The target is an acyl carrier protein from Streptomyces.

Target sequence: MSDAVLAVLIDTLVTRFDTPPGSADAHTSLGETAVDSLALVELGLILEERLGTPVPEGVLHPEQTLREAAQALAALHSSGPAPVSAPPAFS

Starting minibinder sequence: SPHLTLEEMLELLERMADAIVEKFIEDEGEKRSFKSKLMRYARLTLLEEGEEEIKRLSKEIREEATEPMKENVKSFMRMIMALRRMRRA

Computed backbone of the complex, before any changes:
């Protein structure tokens, strides 16, 4: 489940956020790819459309690895709609 | 009714874009330039057309947005995606 989400996340970073192909993997931090808060919001919005589930602000943050971000996204998908302003998942 | 035409959606977004540039940018030429990027990004995103141009505009908007305007640009982007969801429904 989260491996499929990880693939979508990496593809999105490559195709929409100038992440060079092959430069990002499961251990890369999200902040190394989407450097600021505006990019993270745009990424969350794109992922919401591609994954078919709301992605609340705060689910994605720069200190996550891409694996951790994919796991957080997958948890939203399997648990149904997330509440607005849900406490963010911090590592 | 939740059914807005594309033109009505763009009019809403234009009011938001105007609010951003009027609040945070002083130079009239810079206002027009940044607003044009916001509105072109919005139009292409709602139409789901021109992925390479959307990518380029997104990068330019992120690079040109100053820290004080970032919350408003986030809200603008959220509104675009909400409106696109309505168009798809």

All structures here are computer models, and every effect on binding is predicted from them rather than measured.

The mutant I54A/R84N/R85Y is predicted to bind worse than the starting design. On binder helix 4, R85 forms salt bridges with the target's E48 and E49; tyrosine gives these up and rests against target P54. Binder position 84 only grazes target E49 either way, and A54 on helix 3 loses a faint contact with target R16. Lost charge pairing is a plausible cause, although the mutations are not tested separately.

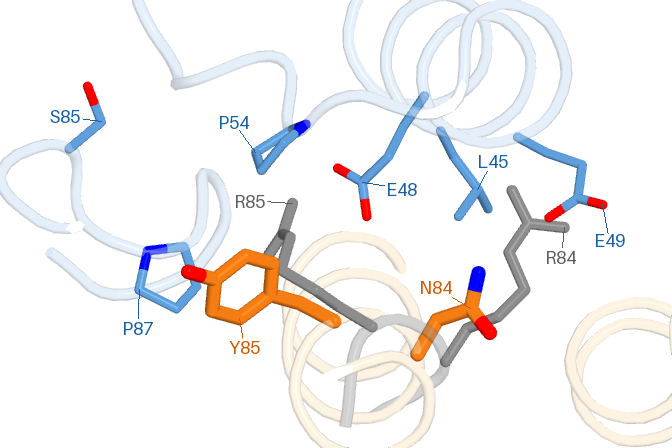
R85Y and R84N near target E48, E49 and P54, with the old binder laid onto the new pose; old side chains are gray, new ones orange and target residues blue. Dashes in these pictures mark polar contacts in a single prediction; the text goes by what most predictions agree on, which may be fewer bonds.

With K59V/R62Y/K70R, the modelled interface deteriorates sharply from the start. On binder helix 3, K59 originally pairs with target D18, while R62 lies against target F17, L38 and A39 and pairs with E42. Neither valine nor tyrosine can form such salt bridges, whereas K70R retains the charge facing target D36. The mutant has no reliable docked arrangement, so its new contacts are unknown.

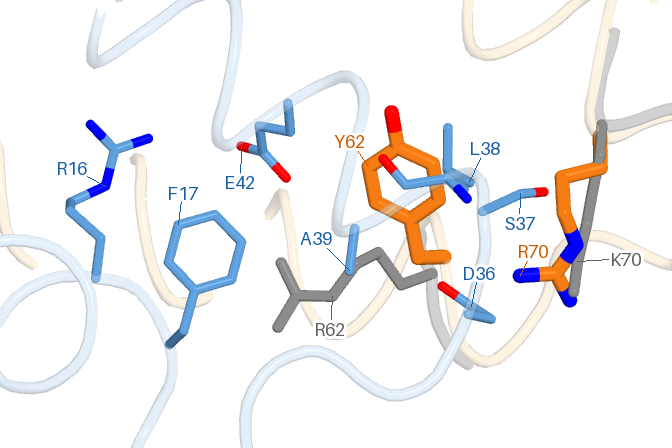
R62Y and K70R laid onto the earlier pose, near target F17, D36, L38, A39 and E42.

K31R alone is disfavored by the calculation. Neither lysine nor arginine at this helix 2 position makes a steady contact with the target. Elsewhere, binder R62 leaves target F17 for D36, binder K70 loses its salt bridge to that aspartate, and binder E71 approaches the like-charged target E57. These changes may be costly, but it is unclear how the mutation causes them.

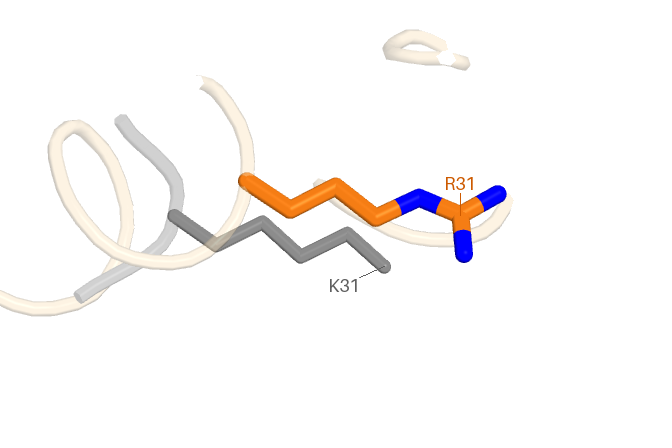
K31R, with no target residue close enough to be drawn.

I80V is also predicted to bind worse than the starting design. It shortens a helix 4 side chain that has no stable target contact before or after. Nearby, binder M77 loses its packing against target L38, which suggests an indirect effect on the hydrophobic fit.

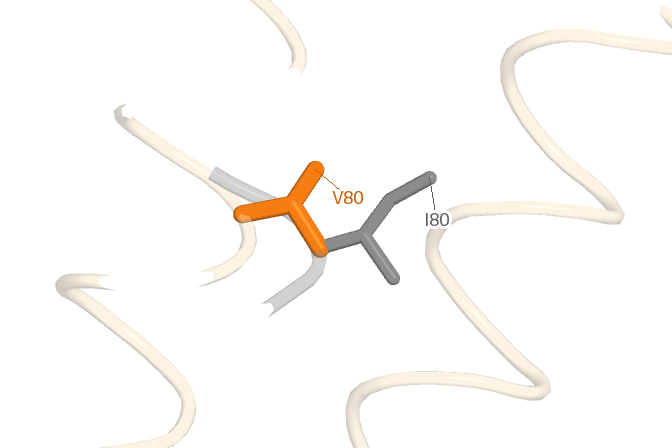
I80V, with no target residue within drawing range.

E51K/R62K/V73I greatly improves the modelled interface and becomes the best design so far. Binder K62 keeps the salt bridge to target E42 and the packing on L38, but gives up F17 and A39. On helix 4, I73 offers target L38 a larger hydrophobic group than valine does, while K51 on helix 3 only brushes target R16 and E49. Binder T45 and R84 gain contacts with target L45, and binder R88 loses its pairing with target E49. The gain may reflect a better overall seating, but this mutant alone cannot apportion the credit.

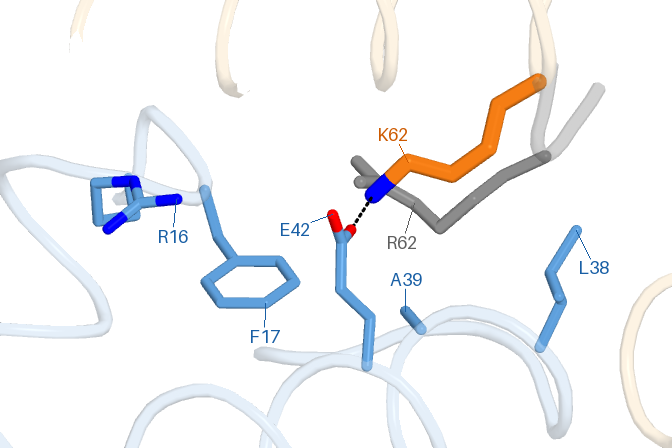
R62K beside target R16, F17, L38, A39 and E42.

Built on this new design, S58G/I80T/R85A is strongly disfavored. Glycine removes the helix 3 hydroxyl that hydrogen-bonds to target E42, and may also loosen the helix. Threonine adds polarity where binder I80 now meets target L45. Alanine cannot reproduce the salt bridge from binder R85 to target E48, or its side-chain hydrogen bond to the backbone of target V55. The model cannot place the mutant with confidence, so any of these changes could be responsible.

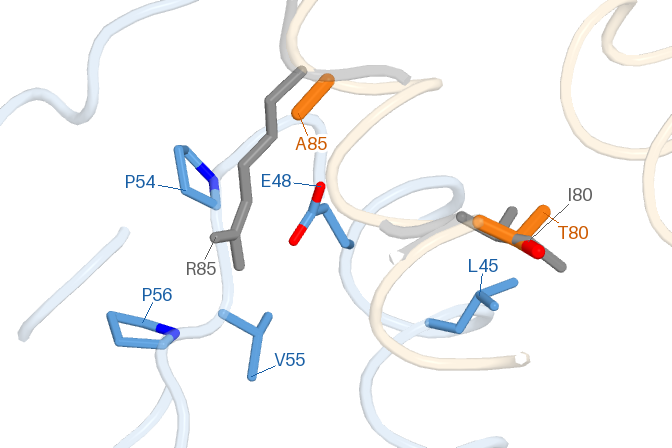
R85A and I80T laid onto the earlier pose, near target L45, E48, P54 and V55.

The mutant I54E/K70A/R78T is predicted to bind far worse than the best design so far. Helix 4 loses K70, the partner of target D36, and R78, which lies against target V41 and pairs with E57. Binder I54 has only a marginal contact with target R16 to lose. No dependable complex emerges, perhaps because adding an acid while removing basic residues suits this acidic surface poorly.

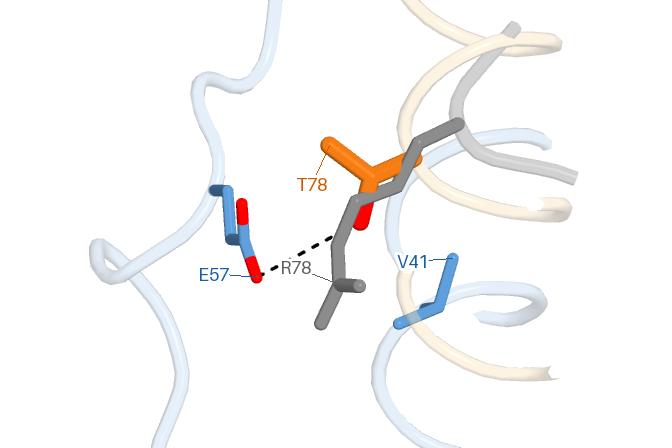
R78T with target V41 and E57.

The interface deteriorates greatly in the model of K51R/K70A/M77I. Binder R51 gains a salt bridge to target E49, but also sits near the positive target R16. Binder A70 cannot pair with target D36, and binder K55 loses its link to target D18. On helix 4, the branched I77 contacts target V41 and L45, whereas the flexible methionine lies against L38 and E42. The new contacts apparently fail to offset these losses.

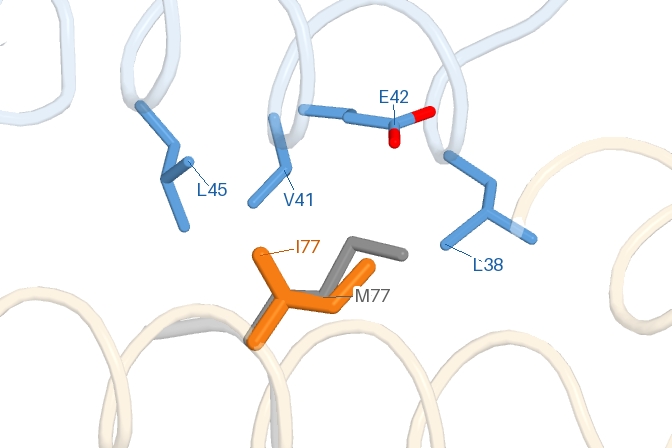
M77I among target L38, V41, E42 and L45.

The calculation strongly disfavors Y41H/M77A/R85P. Binder Y41, on helix 2, hydrogen-bonds to target E42, and the shorter histidine may not reach it. Alanine removes most of the side chain covering target L38 and E42. Proline eliminates the charge facing target E48 and is likely to distort helix 4. With no trustworthy pose for the mutant, these explanations remain inferences.

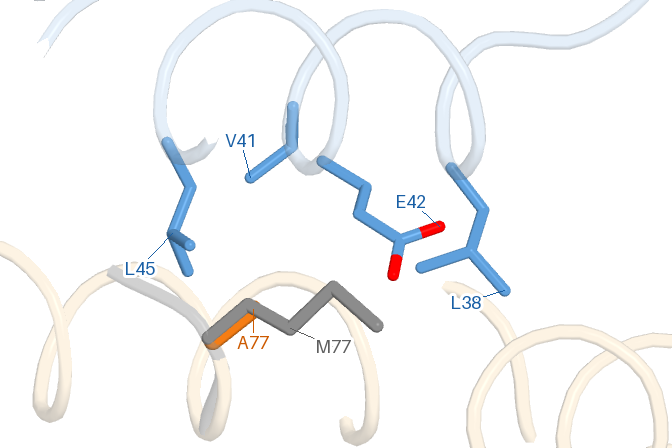
M77A laid onto the earlier pose, with target L38, V41, E42 and L45.

Much worse binding is predicted for K62L/R85L/A89V. Leucine could preserve some hydrophobic packing, but it cannot replace the salt bridges from binder K62 to target E42 or from binder R85 to target E48. The binder's terminal A89 has no steady contact to lose. The mutant's placement is uncertain, consistent with a need for charge at these sites.

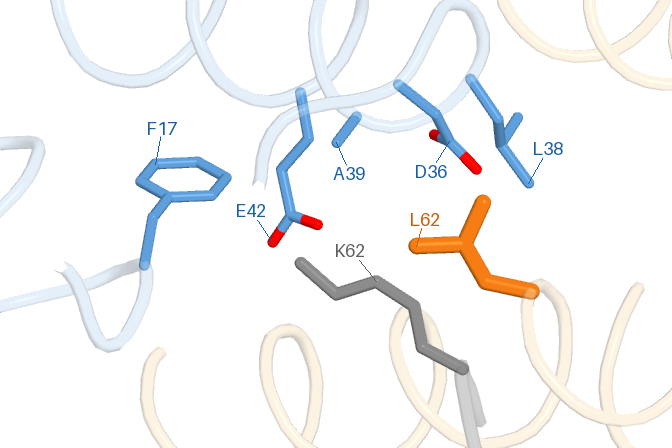
K62L near target F17, D36, L38, A39 and E42.

The single reversion K62R is strongly disfavored relative to the best design so far. Arginine regains target F17 and A39 while keeping L38 and E42, but the binder shifts. Its K74 and R85 gain salt bridges to target E57 and E49, respectively, while its Y41 and T45 lose packing on target E42 and L45. Lysine is therefore preferred in this background, possibly for the pose it permits. A side chain that touches more of the target need not improve the whole interface.

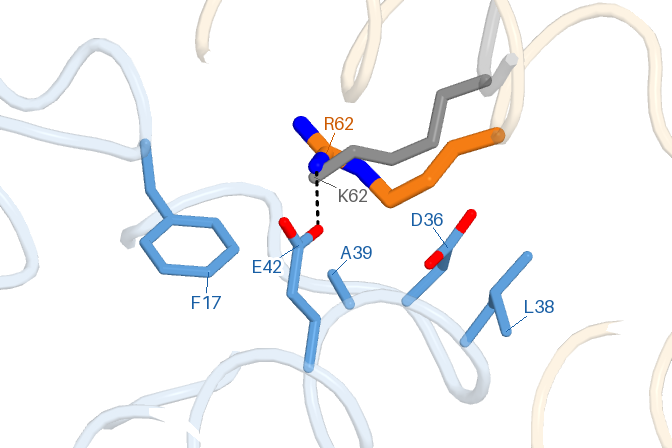
K62R beside target F17, D36, L38, A39 and E42.

K55E/K62Q/R85I makes the modelled interface deteriorate severely. Binder K55, on helix 3, lies along target T15 and R16 and pairs with D18, which glutamate would be expected to repel. Glutamine and isoleucine also remove the positive charges facing target E42 and E48. No convincing binding mode is found, plausibly because charge pairing suffers on both helices 3 and 4.

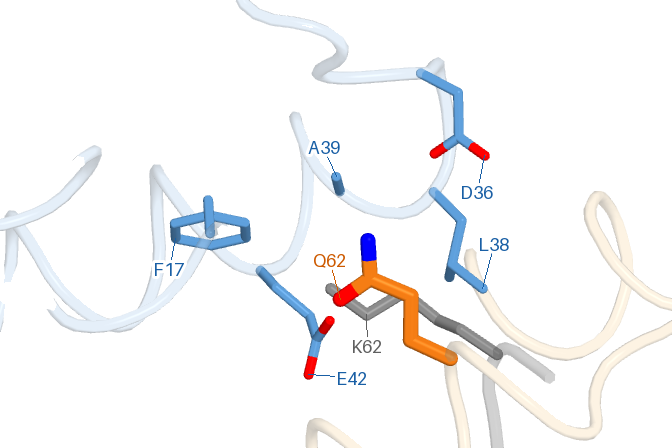
K62Q with target F17, D36, L38, A39 and E42.

M81W is predicted to bind better and is carried forward. Methionine at this helix 4 position contacts target L45, whereas tryptophan spreads across L45, I46 and E49. The pose shifts, and binder R84 and R88 form salt bridges with target E49, although binder Y41 and T45 lose some packing. The gain belongs to this one mutation. The broad indole ring probably covers the hydrophobic patch more fully while bringing the nearby arginines within reach of its acidic edge.

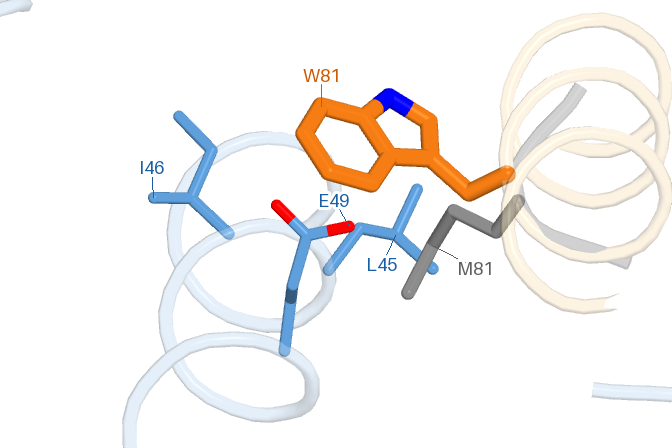
M81W with target L45, I46 and E49, the old binder laid onto the new pose.

Added to the W81 design, P2K/I73V/R85Y is heavily disfavored by the calculation. Binder P2 lies in a loop without steady target contact. Valine trims the side chain touching target L38, and tyrosine removes the salt bridge to target E48. The mutant cannot be docked reliably, but the outcome agrees with the earlier mutants lacking binder R85.

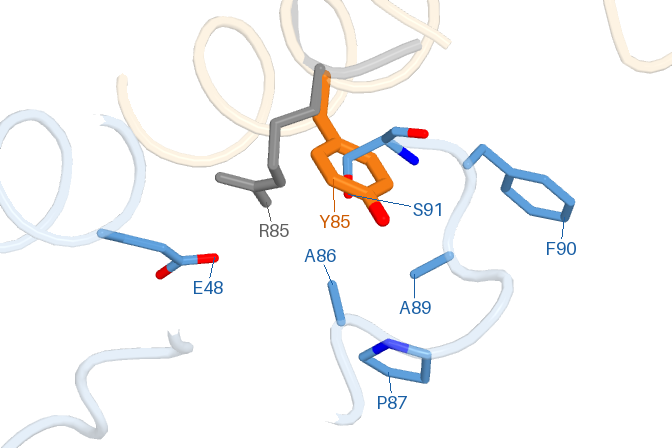
R85Y laid onto the earlier pose, near target E48, P87, F90 and S91.

The mutant Y41K/S58N/R85N is predicted to bind much worse. Binder K41 replaces a hydrogen bond to target E42 with a salt bridge, and binder N58 maintains a hydrogen bond to the same glutamate. However, binder K62 loses its hold on target E42, L38 and A39, and binder N85 no longer engages target E48. The new lysine may simply displace an existing partner of E42.

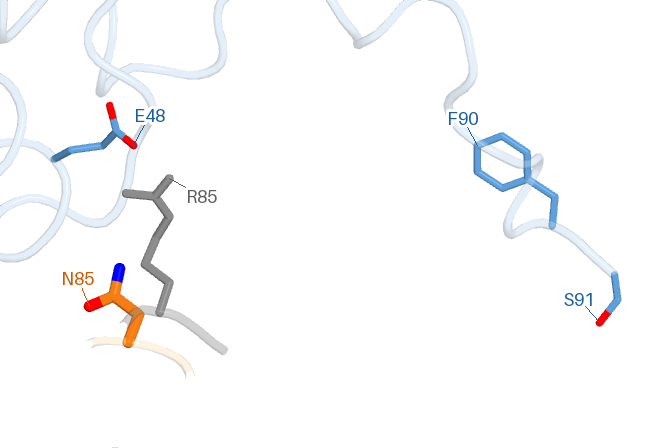
R85N with target E48, F90 and S91.

With K62R/R78K/I80V, the modelled interface improves, giving a new best design so far. Binder R62 adds target F17 to its contacts with L38, A39 and E42. Binder K78 preserves the salt bridge to target E57 and adds packing against V41 and L45, while binder V80 has no steady contact. Binder K74 also pairs with target E57, and binder Y41 regains packing on target E42. K62R and I80V are each disfavored alone in earlier backgrounds, so their effects may depend on W81 or K78, or be outweighed by a benefit from K78.

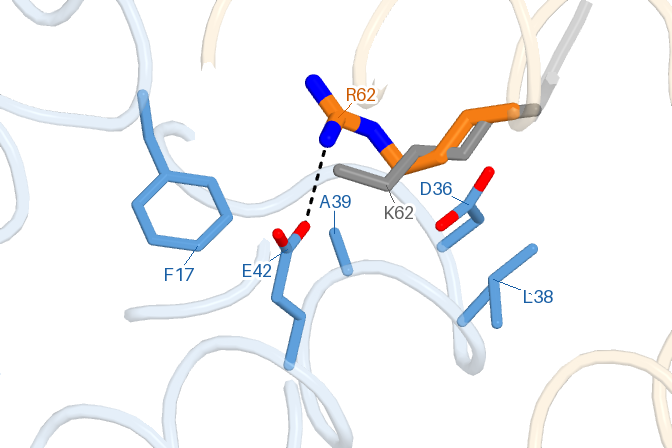
K62R among target F17, D36, L38, A39 and E42.

Against this design, K70S/K78S/R84H is strongly disfavored. Binder S78 only skims target L45, giving up the lysine's packing and its salt bridge to target E57. Binder H84 touches target E49 without the arginine's ionic pairing, and binder position 70 is marginal before and after. Helix 4 appears to suffer from losing both reach and positive charge.

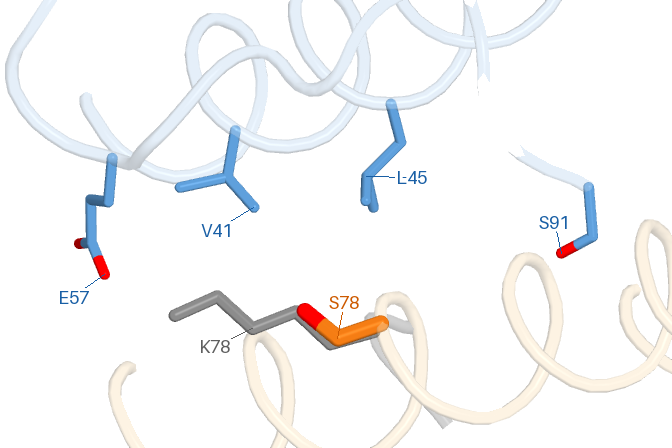
K78S near target V41, L45 and E57.

M79H leaves predicted binding essentially unchanged and is not kept. Although it lies on helix 4 beside binder K78, neither methionine nor histidine makes a lasting target contact, which probably explains the tolerance.

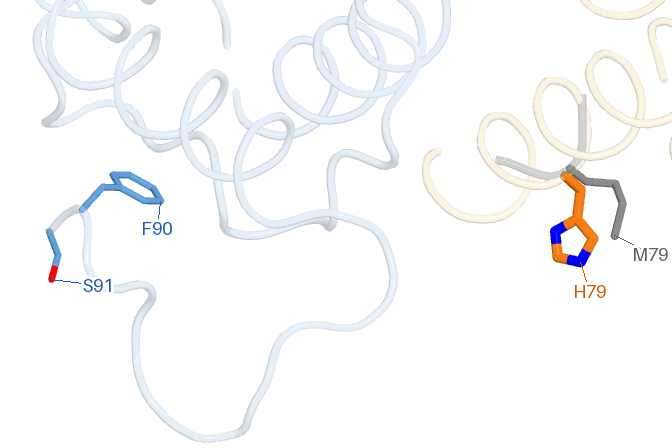
M79H with target F90 and S91.

For I54F/R62A/R84I, the modelled interface deteriorates greatly. Binder F54 gains packing against target R16, but binder A62 retains only glancing contacts with target D36 and L38, in place of the arginine's broad packing and salt bridge to E42. Binder I84 cannot pair with target E49, and binder K55 loses its pairing with target D18. The added hydrophobic contact seems a poor exchange for these interactions.

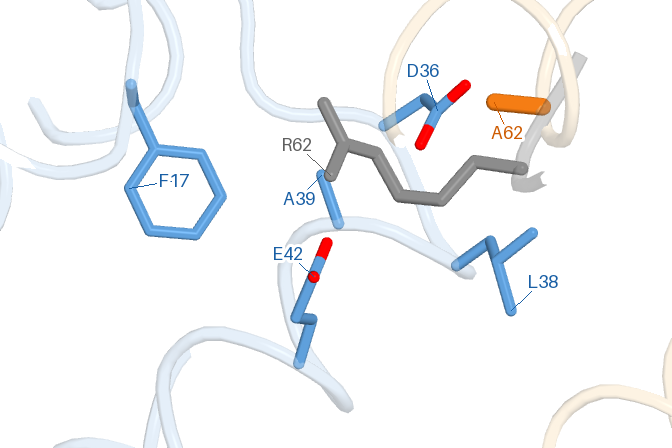
R62A beside target F17, D36, L38, A39 and E42.

The best design overall carries E51K/V73I/R78K/I80V/M81W, with position 62 returned to arginine. Its interface is modelled with confidence, and it is predicted to bind far better than the starting design.

Final sequence: SPHLTLEEMLELLERMADAIVEKFIEDEGEKRSFKSKLMRYARLTLLEEGKEEIKRLSKEIREEATEPMKENIKSFMKMVWALRRMRRA

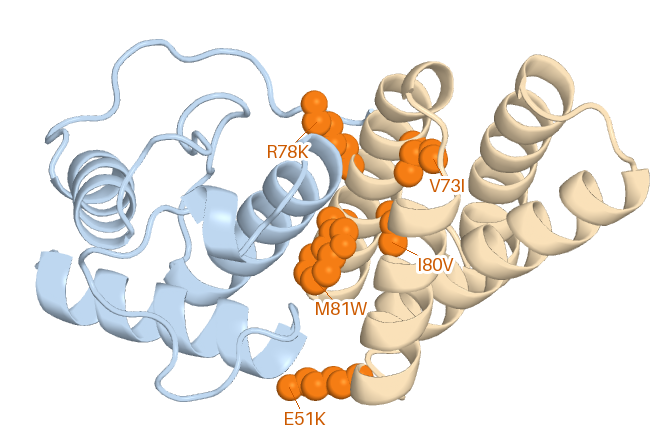
The final complex, with the target pale blue, the binder pale orange and side chains that differ from the start shown as orange spheres.

For this target, the predictions favor a binder that covers the hydrophobic L38, V41, L45 and I46 and meets the surrounding acids with long, positive side chains. Binder I73, K74, K78 and W81 supply much of that cover, with the clearest evidence for a large aromatic residue at 81. Target E42 is held by binder Y41, S58, M77 and a basic residue at 62, where the choice between lysine and arginine appears to depend on the rest of the interface.

Around this center, the favored design pairs binder K55 and K59 with target D18, binder K74 and K78 with target E57, binder R85 with target E48, and binder R84 and R88 with target E49. Every mutant that replaces binder R85 or removes the charge at 62 is disfavored, although each carries other mutations too. The predictions argue against neutralizing or reversing these charges, crowding target E42 with another lysine, or placing glycine or proline in the contact helices.